# Shaping a nanobody against a Pseudonocardia DUF2795 protein

The target is a DUF2795 domain-containing protein from Pseudonocardia, and its sequence here may represent just one domain.

Target sequence: MPEPSEGGRARRSVDRAPRSLHERLVDVLCDVRYPAERWEIIAGAAARGADRVTAYRLARLPYRTYPDLDAVLAGVFAAQPAMPTMPTMPTMPRPGRAGS

The binder is a nanobody of 119 residues, numbered sequentially along the chain rather than by an antibody convention.

Starting sequence: QVQLQESGGGLVQAGGSLRLSCAASGYTVSTAGTGWYRQAPGKEREFVAAILDDGGTDYADSVKGRFTISRDNAKNTVYLQMNSLKPEDTAVYYCAALVFRSDRLSVYWGQGTQVTVSS

Predicted structure:
């Protein structure tokens, strides 16, 4: 997102400059109608030729109804992989678990 | 070549049930997304239900609790069990697949099957 950099005229790179994930998401989701379910978002991206990375990030969205594009973008970036953490969630609370 | 063949449509009375089938070829349903859309006369096509490769499911609000999507990996087939049918469910139902081809996610469509729910 090159919003804060206004310095000088951006030189057109050779037509193939990589776009940010945000820019790619806006592009592939531009035809999605809201409210939308997760599948509808992914299918809309597919109709515009979403690449593997973009599709993978959309597949991580929580299962819910999305009211608009901003909610989708918030969901994608809130679900960013921080690092692989493995544990399946325990099904029971475990107060005072030693693990440290 | 991805191909999708719907079956199981027909005429049913309100309150009844139908099960739609989508037999897939050219991809494996367990490694891709498969779902259902419907289109009533004079209306836009709308999402109904989908199952993705991880087994997660999505439903439109209008069908939650009444419709269930499932798959049979051995038959490479996705099902839509439709219970408590209403006249408003009358539409052509289309199977759709999300499949990677050439590093892009593509959408493929079946030809549709008619579901008619009478009062």
């Amino acid at each position: 997102m090159p919003e804060p950099s206004e310095g000088g005229r951006a030189r057109r790179s050779v037509d193939r400059a990589p776009r940010s994930l945000h820019e790619r998401l806006v592009d592939v989701l531009c035809d999605v109608r809201y409210p939308a379910e997760r599948w509808e978002i992914i299918a809309g991206a597919a109709a515009r030729g979403a690449d593997r990375v973009t599709a993978y990030r959309l597949a991580r969205l929580p299962y819910r109804t999305y009211p608009d594009l901003d909610a989708v973008l918030a969901g994608v970036f809130a679900a960013q992989p921080a690092m692989p953490t493995m544990p399946t969630m325990p099904t029971m609370p475990r107060p005072g678990r030693a693990g440290s | 070549q991805v191909q999708l063949q719907e079956s199981g449509g027909g005429l049913v009375q309100a309150g009844g049930s139908l099960r739609l089938s989508c037999a897939a070829s050219g991809y494996t349903v367990s490694t891709a997304g498969t779902g259902w859309y419907r289109q009533a006369p004079g209306k836009e096509r709308e999402f109904v239900a989908a199952i993705l490769d991880d087994g997660g499911t999505d439903y439109a609000d209008s069908v939650k609790g009444r419709f269930t999507i499932s798959r049979d990996n051995a038959k490479n087939t996705v099902y839509l069990q439709m219970n408590s049918l209403k006249p408003e469910d009358t539409a052509v139902y289309y199977c759709a697949a999300l499949v990677f081809r050439s590093d892009r996610l593509s959408v493929y469509w079946g030809q549709g099957t008619q579901v008619t729910v009478s009062s």

The site centers on a target helix carrying Trp39, Ile42, Ala43 and Ala46. Around this hydrophobic patch lie the target's Glu37, Arg38, Glu40 and Tyr63, and a loop leading into Arg52 and Ala55. Initially, the nanobody's framework and second binding loop, CDR2, gather around Trp39, while CDR3 reaches along the helix toward Arg52.

All structures and binding effects described here are computed, not measured. Each mutant is compared with the parent sequence, the best design so far, from which it is made.

## The edges of the binding loops

G33S adds a small polar side chain to CDR1, where Gly33 only grazes target Trp39. Predicted binding deteriorates, and the parent sequence stays. No reliable pose emerges, so the contacts cannot say why.

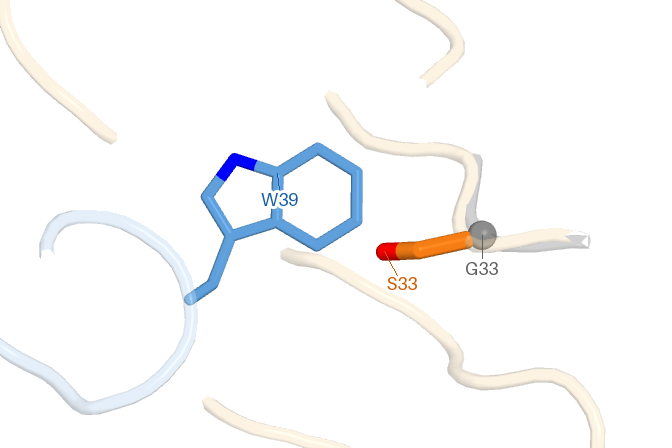
G33S beside target Trp39, with the old side chain in gray, the new one in orange and target residues in blue. Dashes in these pictures mark polar contacts in a single prediction; some don't hold up in repeat predictions, and the text doesn't count them.

S106D puts a negative charge on a CDR3 residue that brushes target Ala46. Checked in silico, it looks like a downgrade and is dropped. The binder's placement is uncertain, though a carboxylate might be poorly accommodated beside a nonpolar patch.

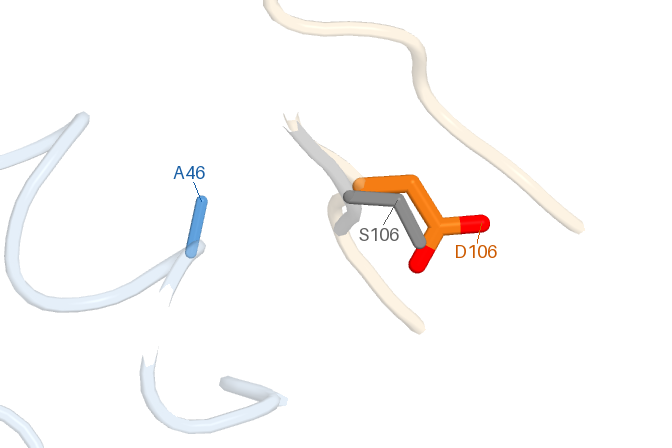
S106D near target Ala46.

L52Y+G56Q enlarges two CDR2 residues: Leu52, which rests against target Trp39, and Gly56, which skims target Tyr63. The prediction would seem to leave affinity lower, so neither is kept. There is no dependable pose; crowding is possible, but either substitution could be responsible.

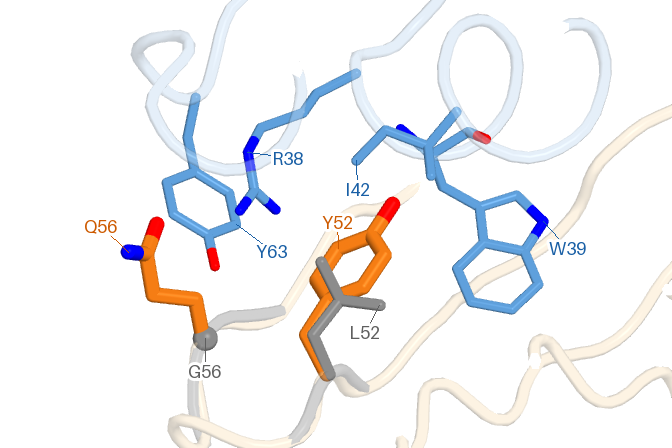
L52Y+G56Q with target Arg38, Trp39, Ile42 and Tyr63.

## Along the target helix

A32L+L98I+D103G alters CDR1 and CDR3. Binder Ala32 has no steady contact, Leu98 lies against target Trp39, Ile42 and Ala43, and binder Asp103 brushes target Ala50, Asp51 and Arg52. There is reason to expect stronger binding, and this mutant becomes the parent sequence.

In a shifted pose, Ile98 keeps leucine's partners and adds target Ala46. Binder Leu32 just reaches target Ile42, while Gly103 retains the aspartate's light contacts. Isoleucine's branching may suit the helix better, but no substitution can take individual credit.

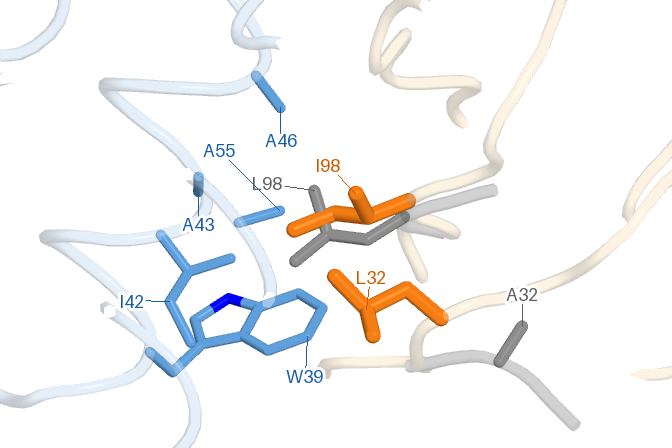
A32L and L98I with target Trp39, Ile42, Ala43, Ala46 and Ala55.

A96W+V107A enlarges binder Ala96, at the fringe of target Trp39, and trims binder Val107, which leans on target Ala46. With these engineered in, the target is predicted to find the nanobody a far looser partner, and the pair is discarded. No clear pose results. Tryptophan may be too bulky, alanine may give up useful packing, or both.

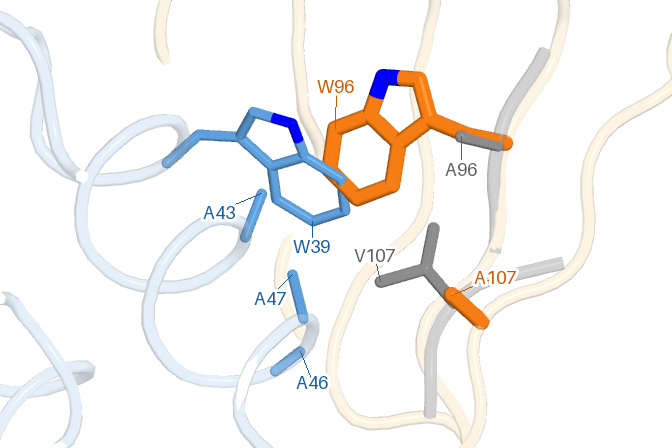
A96W+V107A with target Trp39, Ala43, Ala46 and Ala47.

L32W+G33M adds bulk to CDR1, where Leu32 and Gly33 lightly contact target Ile42 and Trp39, respectively. With this pair, the modelled binder holds the target less firmly, and the parent sequence stands. Its position is unresolved, but the loop may lack room for so much extra volume.

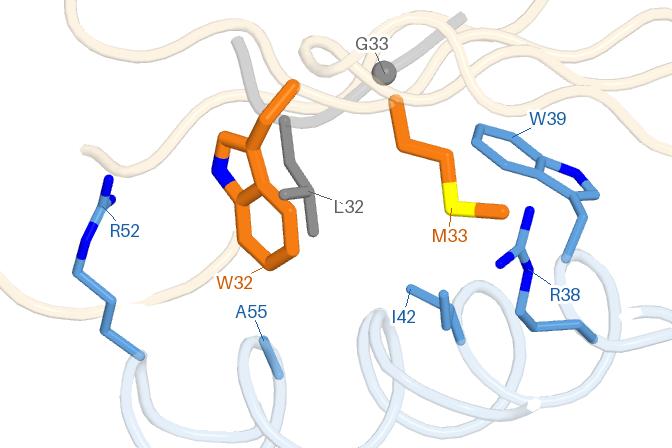
L32W+G33M with target Arg38, Trp39, Ile42, Arg52 and Ala55.

D58E lengthens a CDR2 aspartate that hydrogen-bonds to the backbone of target Trp39 and sits against both Trp39 and Tyr63. Computed binding deteriorates, so aspartate stays. The mutant has no trustworthy pose. Since charge is unchanged, the extra methylene may misplace the carboxylate in this parent sequence.

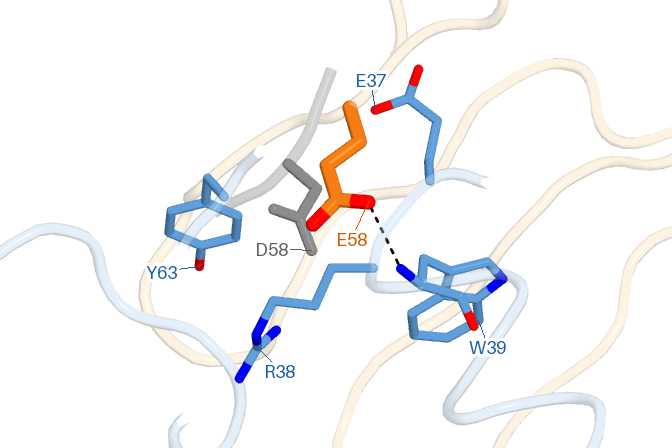
D58E with target Glu37, Arg38, Trp39 and Tyr63.

V107L extends the CDR3 valine that rests on target Ala46. In silico it looks like an upgrade, and it is carried forward.

Leu107 makes only glancing contact with target Ala43, Ala46 and Ala47. The pose shifts, bringing binder Leu52 against target Arg38, while binder Asp58 loses its packing with target Tyr63. The benefit may come from this resettling more than from the leucine's own contacts.

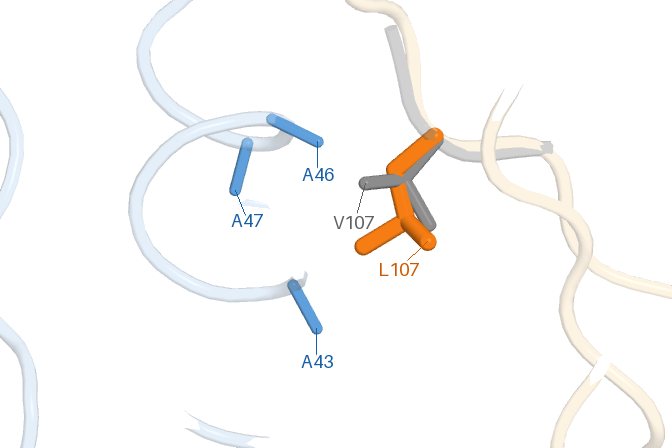
V107L with target Ala43, Ala46 and Ala47.

A96M puts a long, flexible side chain in place of the CDR3 alanine that scarcely reaches target Trp39. It would seem to leave predicted affinity higher, and it joins the parent sequence.

Met96 now lies against the tryptophan. As the pose adjusts, binder Leu52 gains contact with target Ile42, and binder Tyr37 gives up its packing against Trp39. Methionine plausibly fills space that alanine leaves empty, bending to follow the ring.

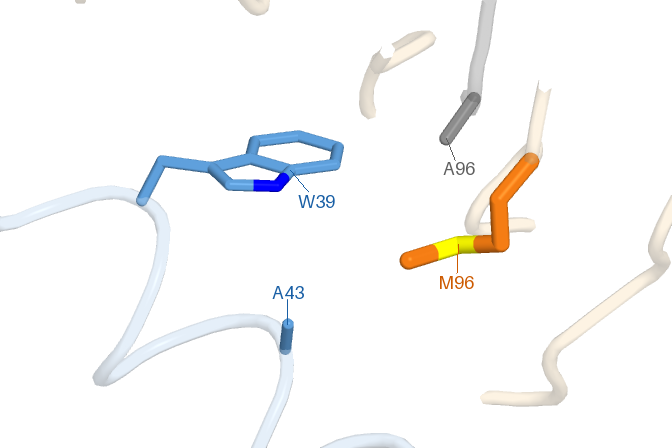
A96M with target Trp39 and Ala43.

I98Y introduces an aromatic ring where binder Ile98 spans target Trp39, Ile42, Ala43 and Ala46. There is reason to expect much weaker binding, so isoleucine remains.

The nanobody adopts a different pose, with Tyr98 hydrogen-bonding to target Arg38 and resting on Ile42. The ring probably cannot fit where isoleucine sits, and the new hydrogen bond appears to be poor compensation.

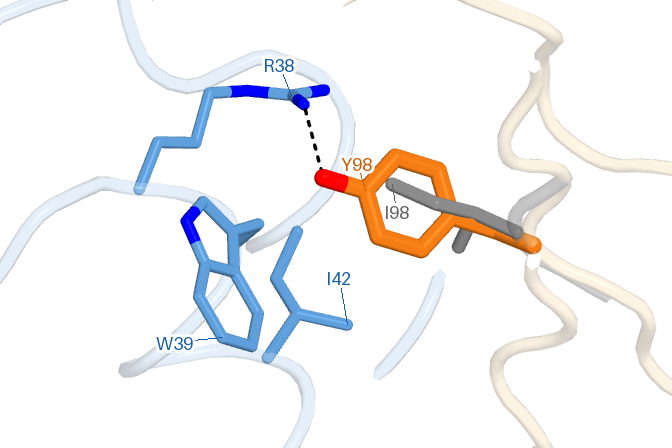
I98Y with target Arg38, Trp39 and Ile42.

I98M replaces the same helix-spanning isoleucine with an unbranched hydrophobic residue. The target is predicted to find this a looser partner, and the parent sequence is unchanged.

Met98 contacts target Ile42 and Ala59, again in a different pose. Hydrophobicity alone seems insufficient here: a compact, branched shape may be what seats the binder across the helix.

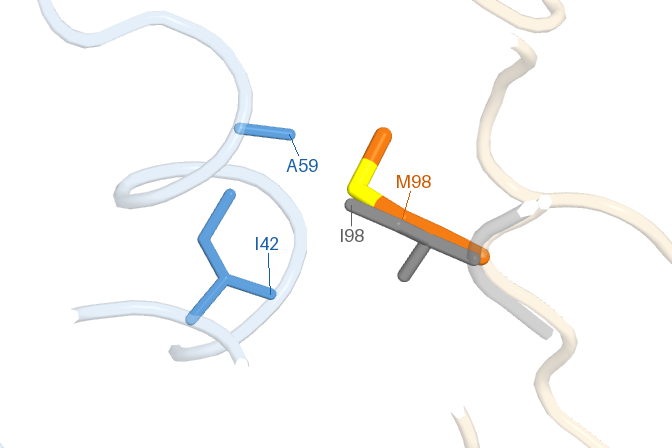
I98M with target Ile42 and Ala59.

## Around the tryptophan and the polar rim

L32D+G33A+R104S changes three lightly engaged binder residues. Leu32 brushes target Ile42 and Ala59, Gly33 grazes target Trp39, and Arg104 skims target Gly49, Ala50 and Asp51. The modelled binder holds the target far less firmly, and the set is rejected. It finds no convincing pose. A charge facing nonpolar residues could be costly, though its effect cannot be separated from the others.

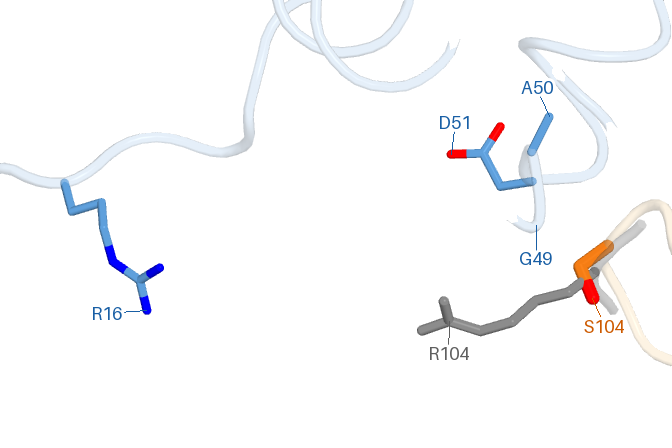
R104S with target Arg16, Gly49, Ala50 and Asp51.

L52D+D54E changes CDR2, where Leu52 lies against target Trp39 and Ile42, and Asp54 just reaches target Met92. Predicted binding improves, making this the parent sequence.

Binder Asp52 forms a salt bridge with target Arg38, and both hydrogen-bonds to and presses against target Tyr63. Binder Glu54 only brushes target Tyr63 and Arg97. Trading hydrophobic contact for well-matched polar partners is a plausible explanation, although neither substitution is tested alone.

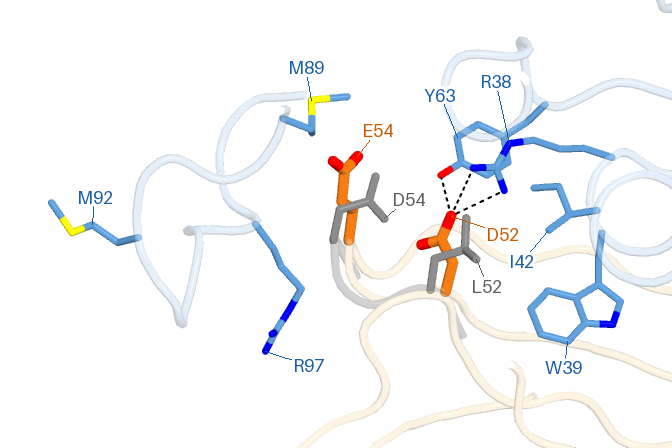
L52D+D54E with target residues including Arg38, Trp39, Ile42, Tyr63, Met92 and Arg97.

G35L+M96Y+G103W enlarges three binder residues. Gly35 grazes target Trp39, Met96 rests against it, and Gly103 shares a backbone hydrogen bond with target Arg52. In silico this looks like a severe downgrade, and nothing is kept. Without a reliable pose the cause is unclear, but overcrowding near Trp39 would also fit the earlier mutant containing A96W.

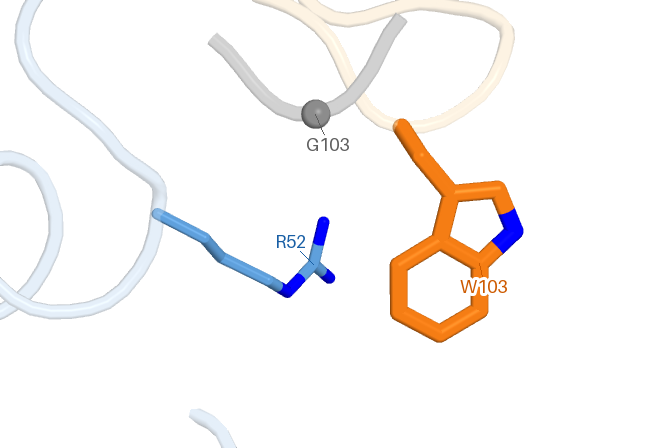
G103W beside target Arg52.

G33S+D58E combines two earlier substitutions in the present parent sequence. Binder Gly33 still grazes target Trp39. Binder Asp58 contacts that tryptophan, hydrogen-bonds to its backbone and presses against the like-charged target Glu37. The pair would seem to leave predicted affinity about where it was, and is not adopted.

In a shifted pose, Ser33 brushes target Arg38 and Tyr63, and Glu58 rests on that tyrosine. Binder Leu32 gains packing with target Tyr56 and Ala59, while binder Tyr37 trades its hydrogen bond to Trp39 for packing. In the framework, Glu44 loses its salt bridge to target Arg33, and Phe47 its packing with target Glu37. Gains may offset losses. Each substitution was unfavorable alone in an earlier parent sequence, so their effects appear to depend on context.

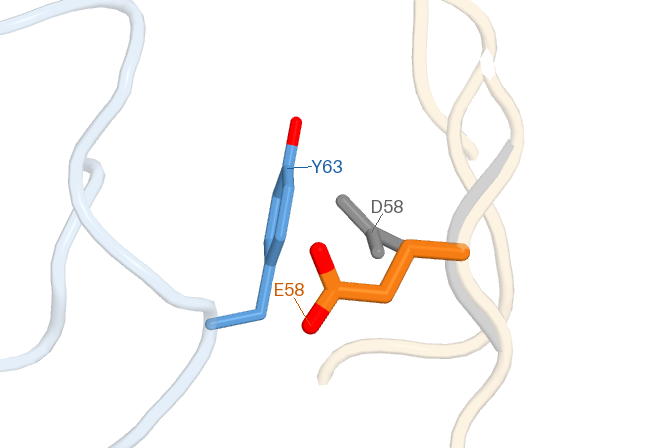
D58E beside target Tyr63.

E54D+M96A+G103D restores three starting residues. Binder Glu54 skims target Tyr63 and Arg97, Met96 lies against target Trp39, and Gly103 bonds to the backbone of target Arg52. Binding is expected to be neither appreciably stronger nor weaker, and the parent sequence stays.

Asp54 has no steady contact, Ala96 hardly reaches Trp39, and binder Tyr37 again swaps its hydrogen bond for packing. Asp103 keeps the backbone bond while adding packing and a salt bridge with target Arg52. That charge pair may compensate for the lost methionine.

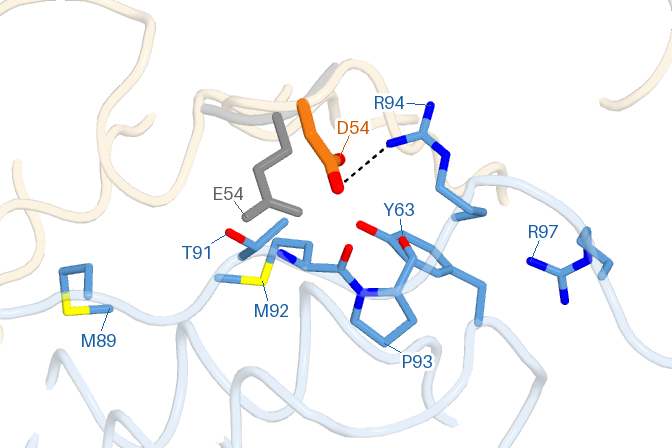
E54D with target residues including Tyr63, Met92 and Arg97.

## The assembled interface

The best design overall carries A32L+L52D+D54E+A96M+L98I+D103G+V107L. It is predicted to bind far better than the starting nanobody, with a confidently modelled interface.

Final sequence: QVQLQESGGGLVQAGGSLRLSCAASGYTVSTLGTGWYRQAPGKEREFVAAIDDEGGTDYADSVKGRFTISRDNAKNTVYLQMNSLKPEDTAVYYCMAIVFRSGRLSLYWGQGTQVTVSS

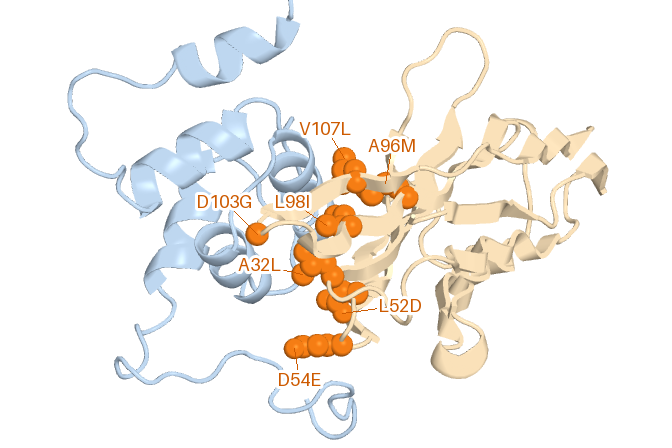
The whole final complex, with the target in pale blue, the binder in pale orange and side chains that differ from the start as orange spheres.

The predictions favor a binder that surrounds target Trp39, using its own Phe47, Ala50 and flexible Met96 for packing, and Tyr37 and Asp58 for hydrogen bonds. Along the helix, they favor branched aliphatic side chains, namely binder Ile98 and Leu107. Binder Phe100 and Leu105 extend the hydrophobic cover to target Ala55, while the backbones of binder residues 103 and 105 bond to target Arg52 and Ala50. Both glycine and aspartate appear workable at binder position 103.

At the rim, the favored design matches acids to arginines: binder Asp52 to target Arg38, and binder Glu44 to target Arg33.

The predictions discourage tyrosine or methionine at binder position 98 and aspartate at 106, and show no gain from serine at 33 or glutamate at 58. Aromatics at 96 and charge or great bulk at 32 also look risky, though that evidence comes only from combined substitutions.